Designing a nanobody against MutS

A glutamate on a helix of MutS, the gammaproteobacterial DNA mismatch repair protein, sits beside two aromatic residues and near an exposed strand. The starting nanobody meets the helix with CDR1, while CDR3 runs along the strand and reaches those aromatics.

Target: MEDEQQALEDMFSDEYIPLDLQPGDVLSYMRPGVQHRVFNKLKRGEYRVAAELDLHGLNAKQARVYLAEFLVTIYPLRGECVRIIHGKGNRSDHRGPVLKIKINNWLRQHDRVQAFHSARQIDGGTGAVYVLLKR

Starting binder: QVQLQESGGGLVQAGGSLRLSCAASRSILSLFDMNWYRQPPGMQRELVATITHDGRTNYADSVKGRFTISRDRARNTVYLQMNSLKPEDTGVYYCNAGGGNSILRLSGDYWGQGTQVTVSS

The predicted pose of the binder on its target:
Amino acid sequence: MEDEQQALEDMFSDEYIPLDLQPGDVLSYMRPGVQHRVFNKLKRGEYRVAAELDLHGLNAKQARVYLAEFLVTIYPLRGECVRIIHGKGNRSDHRGPVLKIKINNWLRQHDRVQAFHSARQIDGGTGAVYVLLKR
Amino acid sequence: QVQLQESGGGLVQAGGSLRLSCAASRSILSLFDMNWYRQPPGMQRELVATITHDGRTNYADSVKGRFTISRDRARNTVYLQMNSLKPEDTGVYYCNAGGGNSILRLSGDYWGQGTQVTVSS
């Protein structure tokens, strides 16, 4: 348990977190080499969601561990993506949308993450992301 | 890929005990609810026991007090201790790693291949 938790925590760095992200901002990331046609399909919600991870309301430490484990265990089929629910943060929260900011940074660091984009409104909007994982 | 492998099945007389094991190929026990199902001869697969990702257990009424689900997170293994076995417990027992909990939802669960349990009278 202790060694496993430490290894999961070491997978992500918080060193360069941009702090200007707002609750309603769209998250968007496309690794070099990903075709725009593929990214646009993801943005439009046209990949089938193979798995969904709901992290809203969790503290950052719990969310980091769950996210790390999710990203190493889930292998979507061709034509599939995953969805991660992180929440938008409360407007009255002076610290901003902590999980949204951290999820954005953590996903950009993981080598299995090819692309992600905030979900369609019906699928959580700017409180969730579709994520395309390397097979 | 997540792979699940059951073991420990066999032939046992009524009143006897068996312990089933389900080894996972990856560390999954903190995220997934782990389930044992069984399929009696000629019948549909039915849920027997659950251990949730956070450690809570649930049992089908037909096995309460006789069966115990447990896990060893270090070995990525889930167990089903089956005591006071009855002929109606006969069937193929399947390990299942599933979502449908507060943090994880899957479009399709992971299943093992099954292990046969036969309880003779």

All structures and outcomes here are computed, and none has been checked by experiment. Numbering is sequential along each chain, not by an antibody scheme. Each variant makes swaps in the incumbent, the best binder so far, and is compared with it.

1. Q: Binder S30 hydrogen-bonds to target E69, while I103 rests on target Y66 and pairs its backbone with D54. True or false: S30H with I103W would cost predicted binding.

A: True, and heavily. No reliable pose emerges. Both swaps add bulk, but neither can be blamed alone.

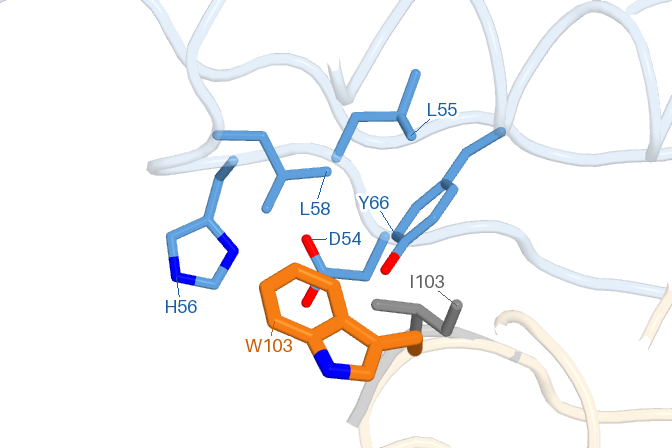
I103W near target D54, L58 and Y66, with the old side chain gray, the new one orange and target residues blue. In every panel, a dashed line is a polar contact in that particular model; the discussion ignores those that don't recur across predictions.

2. Q: Binder L104 lies against target F70. How would you describe the impact of L104F on predicted binding?

A: Negative. The ring reaches target L53, F70, T73 and I74, but the pose shifts, and binder S30, L31 and S107 each lose a contact. The extra bulk probably displaces its neighbours.

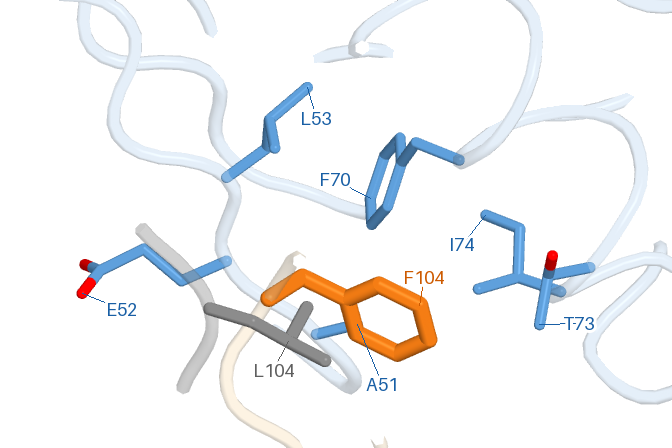
L104F with target L53, F70, T73 and I74.

3. Q: Binder L31 leans on target E69 and F70. S107 nestles against target A50, bonding to its backbone through both side chain and main chain. Do L31F and S107T make the modelled binder stick better?

A: No, far worse. The complex cannot be modelled with confidence. Crowding at either position is possible.

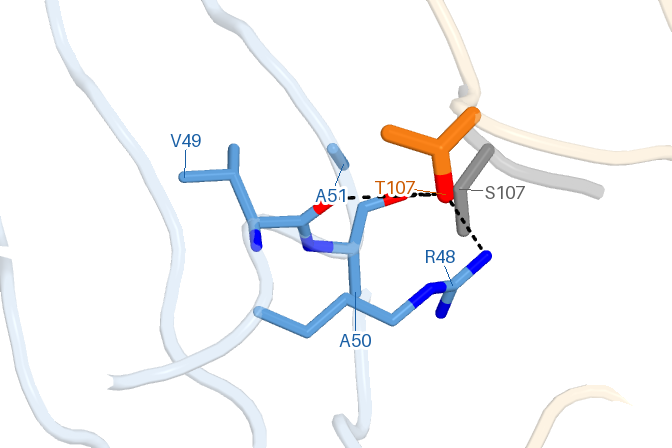
S107T beside target R48, V49 and A50.

4. Q: Binder I103 contacts target Y66 and the D54 backbone. If you tried I103P, what would you anticipate?

A: A steep decline in predicted binding. Both contacts survive, so they do not explain it. Proline's rigidity may suit this stretch of CDR3 poorly.

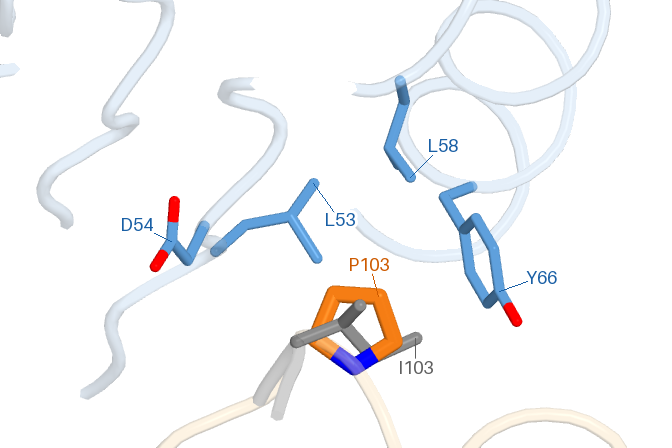
I103P with target L53, D54, L58 and Y66.

5. Q: Binder I28 sits against target T73. True or false: I28T would cost predicted binding.

A: False; it gains. T28 merely grazes target E69, but binder S30 adds a backbone hydrogen bond to that glutamate. A smaller, more polar residue may let CDR1 settle better. The I28T design becomes the incumbent.

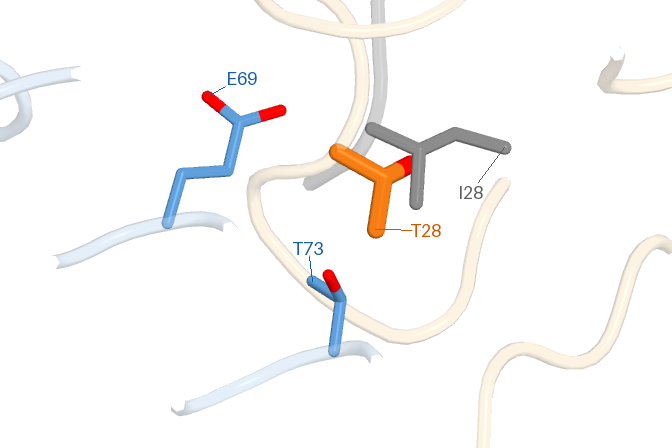
I28T near target E69 and T73.

6. Q: Binder L31 now touches target Y66, E69 and F70, with a backbone bond to E69, and S107 still holds target A50. What impact would L31F with S107D have?

A: Negative, by the prediction. F31 adds target L53 and I74, and D107 forms a salt bridge with target R48. However, binder positions 30 and 31 lose their backbone bonds to E69, and the serine's side-chain bond to A50 goes. Those losses may outweigh the gains.

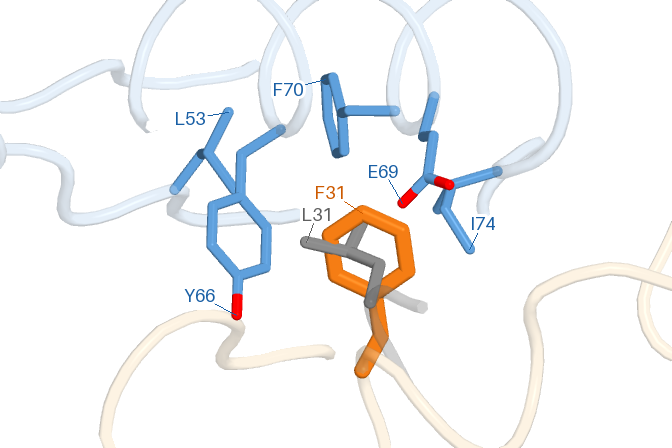
L31F among target L53, Y66, E69, F70 and I74.

7. Q: Binder T28 brushes target E69, and L104 covers target F70. Do T28H and L104H make the binder stick better?

A: No, predicted binding is much worse, with no dependable pose. Polar histidine may be a poor partner for F70, though T28H could contribute.

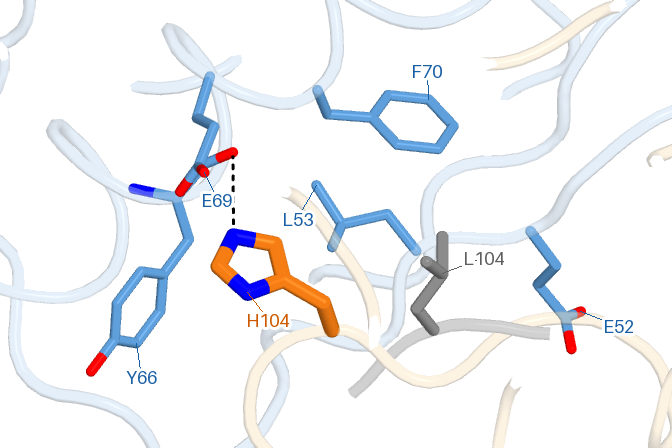
L104H near target L53, Y66 and F70.

8. Q: Binder H53, in CDR2, skims target Y66, and binder Y110 skims target I74 and Y75. What would you anticipate from H53M with Y110Q?

A: A large predicted decline. M53 settles on Y66, but Q110 makes no lasting contact, the pose moves, and binder S30 loses its backbone bond to target E69. Light contacts may still help position the binder.

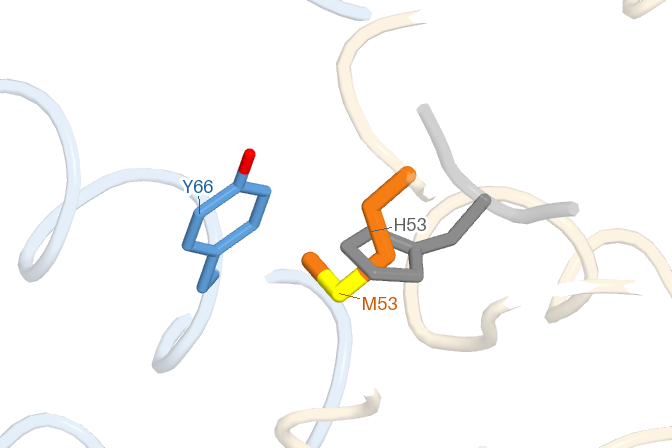
H53M beside target Y66.

9. Q: Binder S102 scarcely meets target D54. R105 makes a backbone bond and a salt bridge with target E52, though it lies near the like-charged target R83. True or false: S102N with R105I would cost predicted binding.

A: True, binding is expected to fall. N102 remains marginal, and I105 keeps only the backbone bond. The salt bridge may be worth more than relief from R83, although the swaps are not separated.

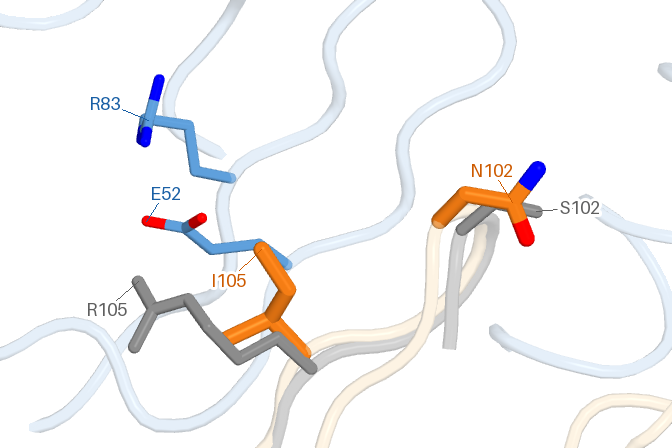
R105I and S102N, with target E52 and R83.

10. Q: Binder L104 still rests on target F70. How would you describe the impact of L104F now that the incumbent carries T28?

A: Strongly negative in the model, which finds no trustworthy pose. Phenylalanine has now done worse on two backgrounds, suggesting that leucine's shape fits better.

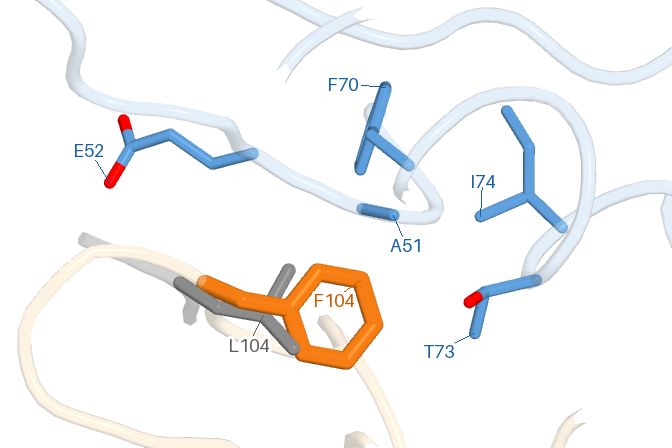
L104F with target E52, F70, T73 and I74.

11. Q: Binder T28 lightly touches target E69, and L104 contacts target F70. Do T28I and L104S improve the modelled grip?

A: No, they weaken it greatly, leaving no credible pose. T28I undoes the earlier gain, and serine probably offers F70 too little nonpolar surface.

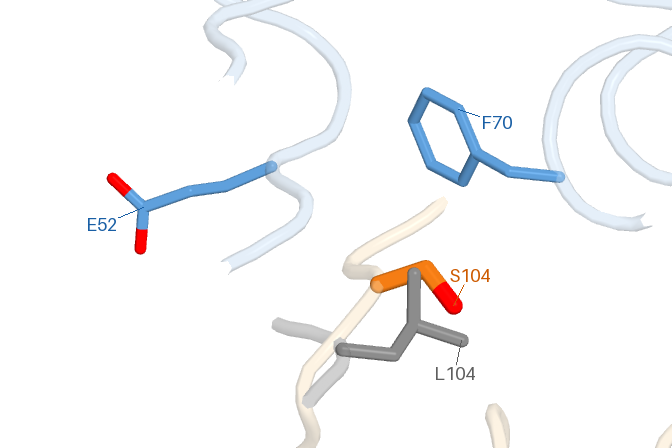
L104S near target E52 and F70.

12. Q: Binder L29 just reaches target E69, while S30 bonds to it through side chain and backbone. If you tried L29Q with S30F, what would you anticipate?

A: A large predicted improvement. F30 keeps the backbone bond and packs against target Q5, L8, V65, Y66 and E69. Q29 adds a backbone bond to E69, and binder S27 gains hydrogen bonds to target E69 and T73. The ring plausibly fills a partly nonpolar patch between helices as the loop gathers around the glutamate, though the swaps share the credit. Both pass into the new incumbent.

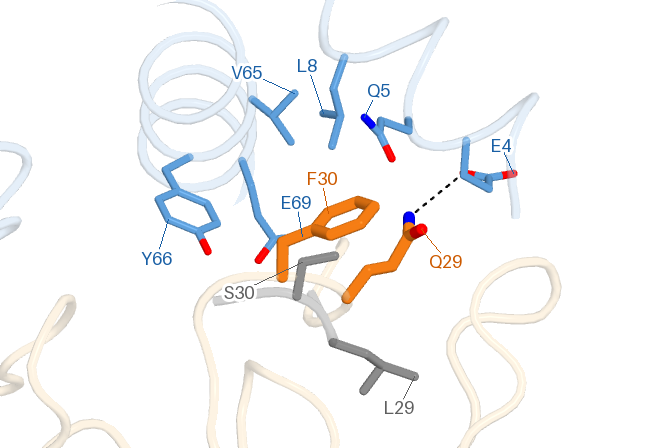
S30F and L29Q, with target Q5, L8, V65, Y66 and E69.

13. Q: Binder F32 lies on target T73, and S107 bonds to target A50. True or false: F32S with S107E would cost predicted binding.

A: True, a great deal of it. S32 has no stable contact, and binder V2 and R26 also leave T73. E107 bridges to target R48 but loses the A50 hydrogen bonds and approaches the negative target E80. Either swap could be responsible.

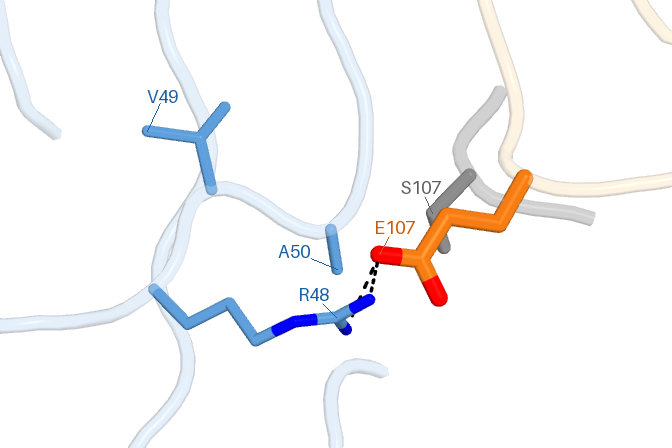
S107E beside target R48, V49 and A50.

14. Q: Binder L104 remains against target F70. How would you describe the impact of L104K?

A: Negative for predicted binding. Lysine leaves F70, forming a salt bridge with target D54 and a backbone bond with E52. Binder S102 takes over the contacts of I103, and S107 loses its backbone pairing with target A50. CDR3 seems to slip along the strand without its hydrophobic anchor.

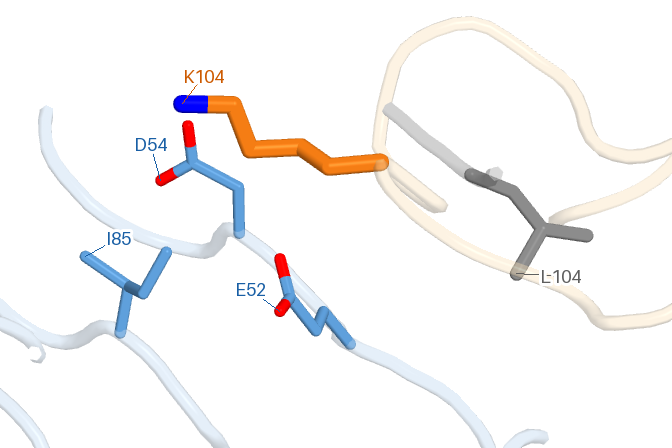
L104K with target E52, D54 and I85, the old binder laid onto the new pose.

15. Q: Binder I103 still touches target Y66 and pairs with D54. Does I103F make the binder stick better?

A: No, predicted binding stays roughly where it was. F103 keeps both contacts and adds target L58, so there seems to be room for a ring but little reward. The incumbent stays.

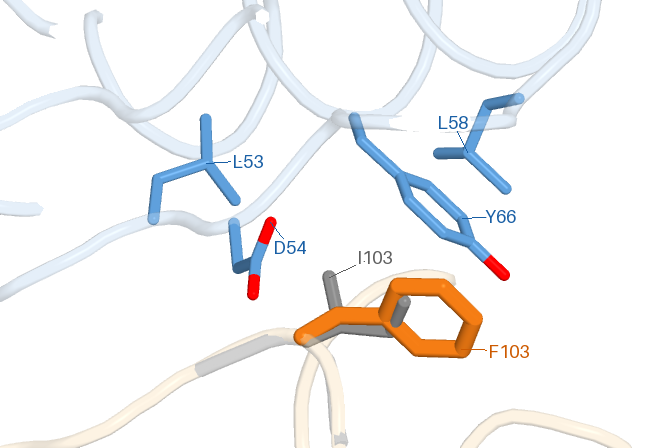
I103F with target D54, L58 and Y66.

The best design carries I28T, L29Q and S30F. It has a confidently modelled interface and is predicted to bind far better than the start.

Final binder: QVQLQESGGGLVQAGGSLRLSCAASRSTQFLFDMNWYRQPPGMQRELVATITHDGRTNYADSVKGRFTISRDRARNTVYLQMNSLKPEDTGVYYCNAGGGNSILRLSGDYWGQGTQVTVSS

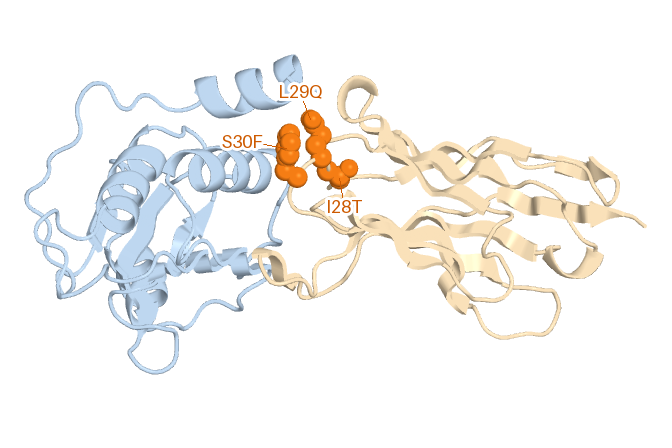
The final complex, target pale blue and binder pale orange, with side chains changed from the start as orange spheres.

What does this target want? On the helical side, the predictions favor a CDR1 that surrounds target E69 with hydrogen bonds, from the side chain of binder S27 and the backbone of positions 29 to 31. They favor threonine over isoleucine at 28, and glutamine at 29 together with phenylalanine at 30, whose ring lies on target L8, V65 and Y66. Binder L31 and F32 supply nonpolar contact with target F70 and T73, respectively.

Along the strand, they favor backbone pairing of binder 103, 105 and 107 with target D54, E52 and A50. Position 103 accepts isoleucine or phenylalanine, and 104 prefers leucine against target F70. Arginine at 105 and serine at 107 look worth keeping, though each was changed only alongside another swap. The predictions argue against proline at 103, against aromatic, polar or charged replacements at 104, and against trading the existing hydrogen bonds for new salt bridges.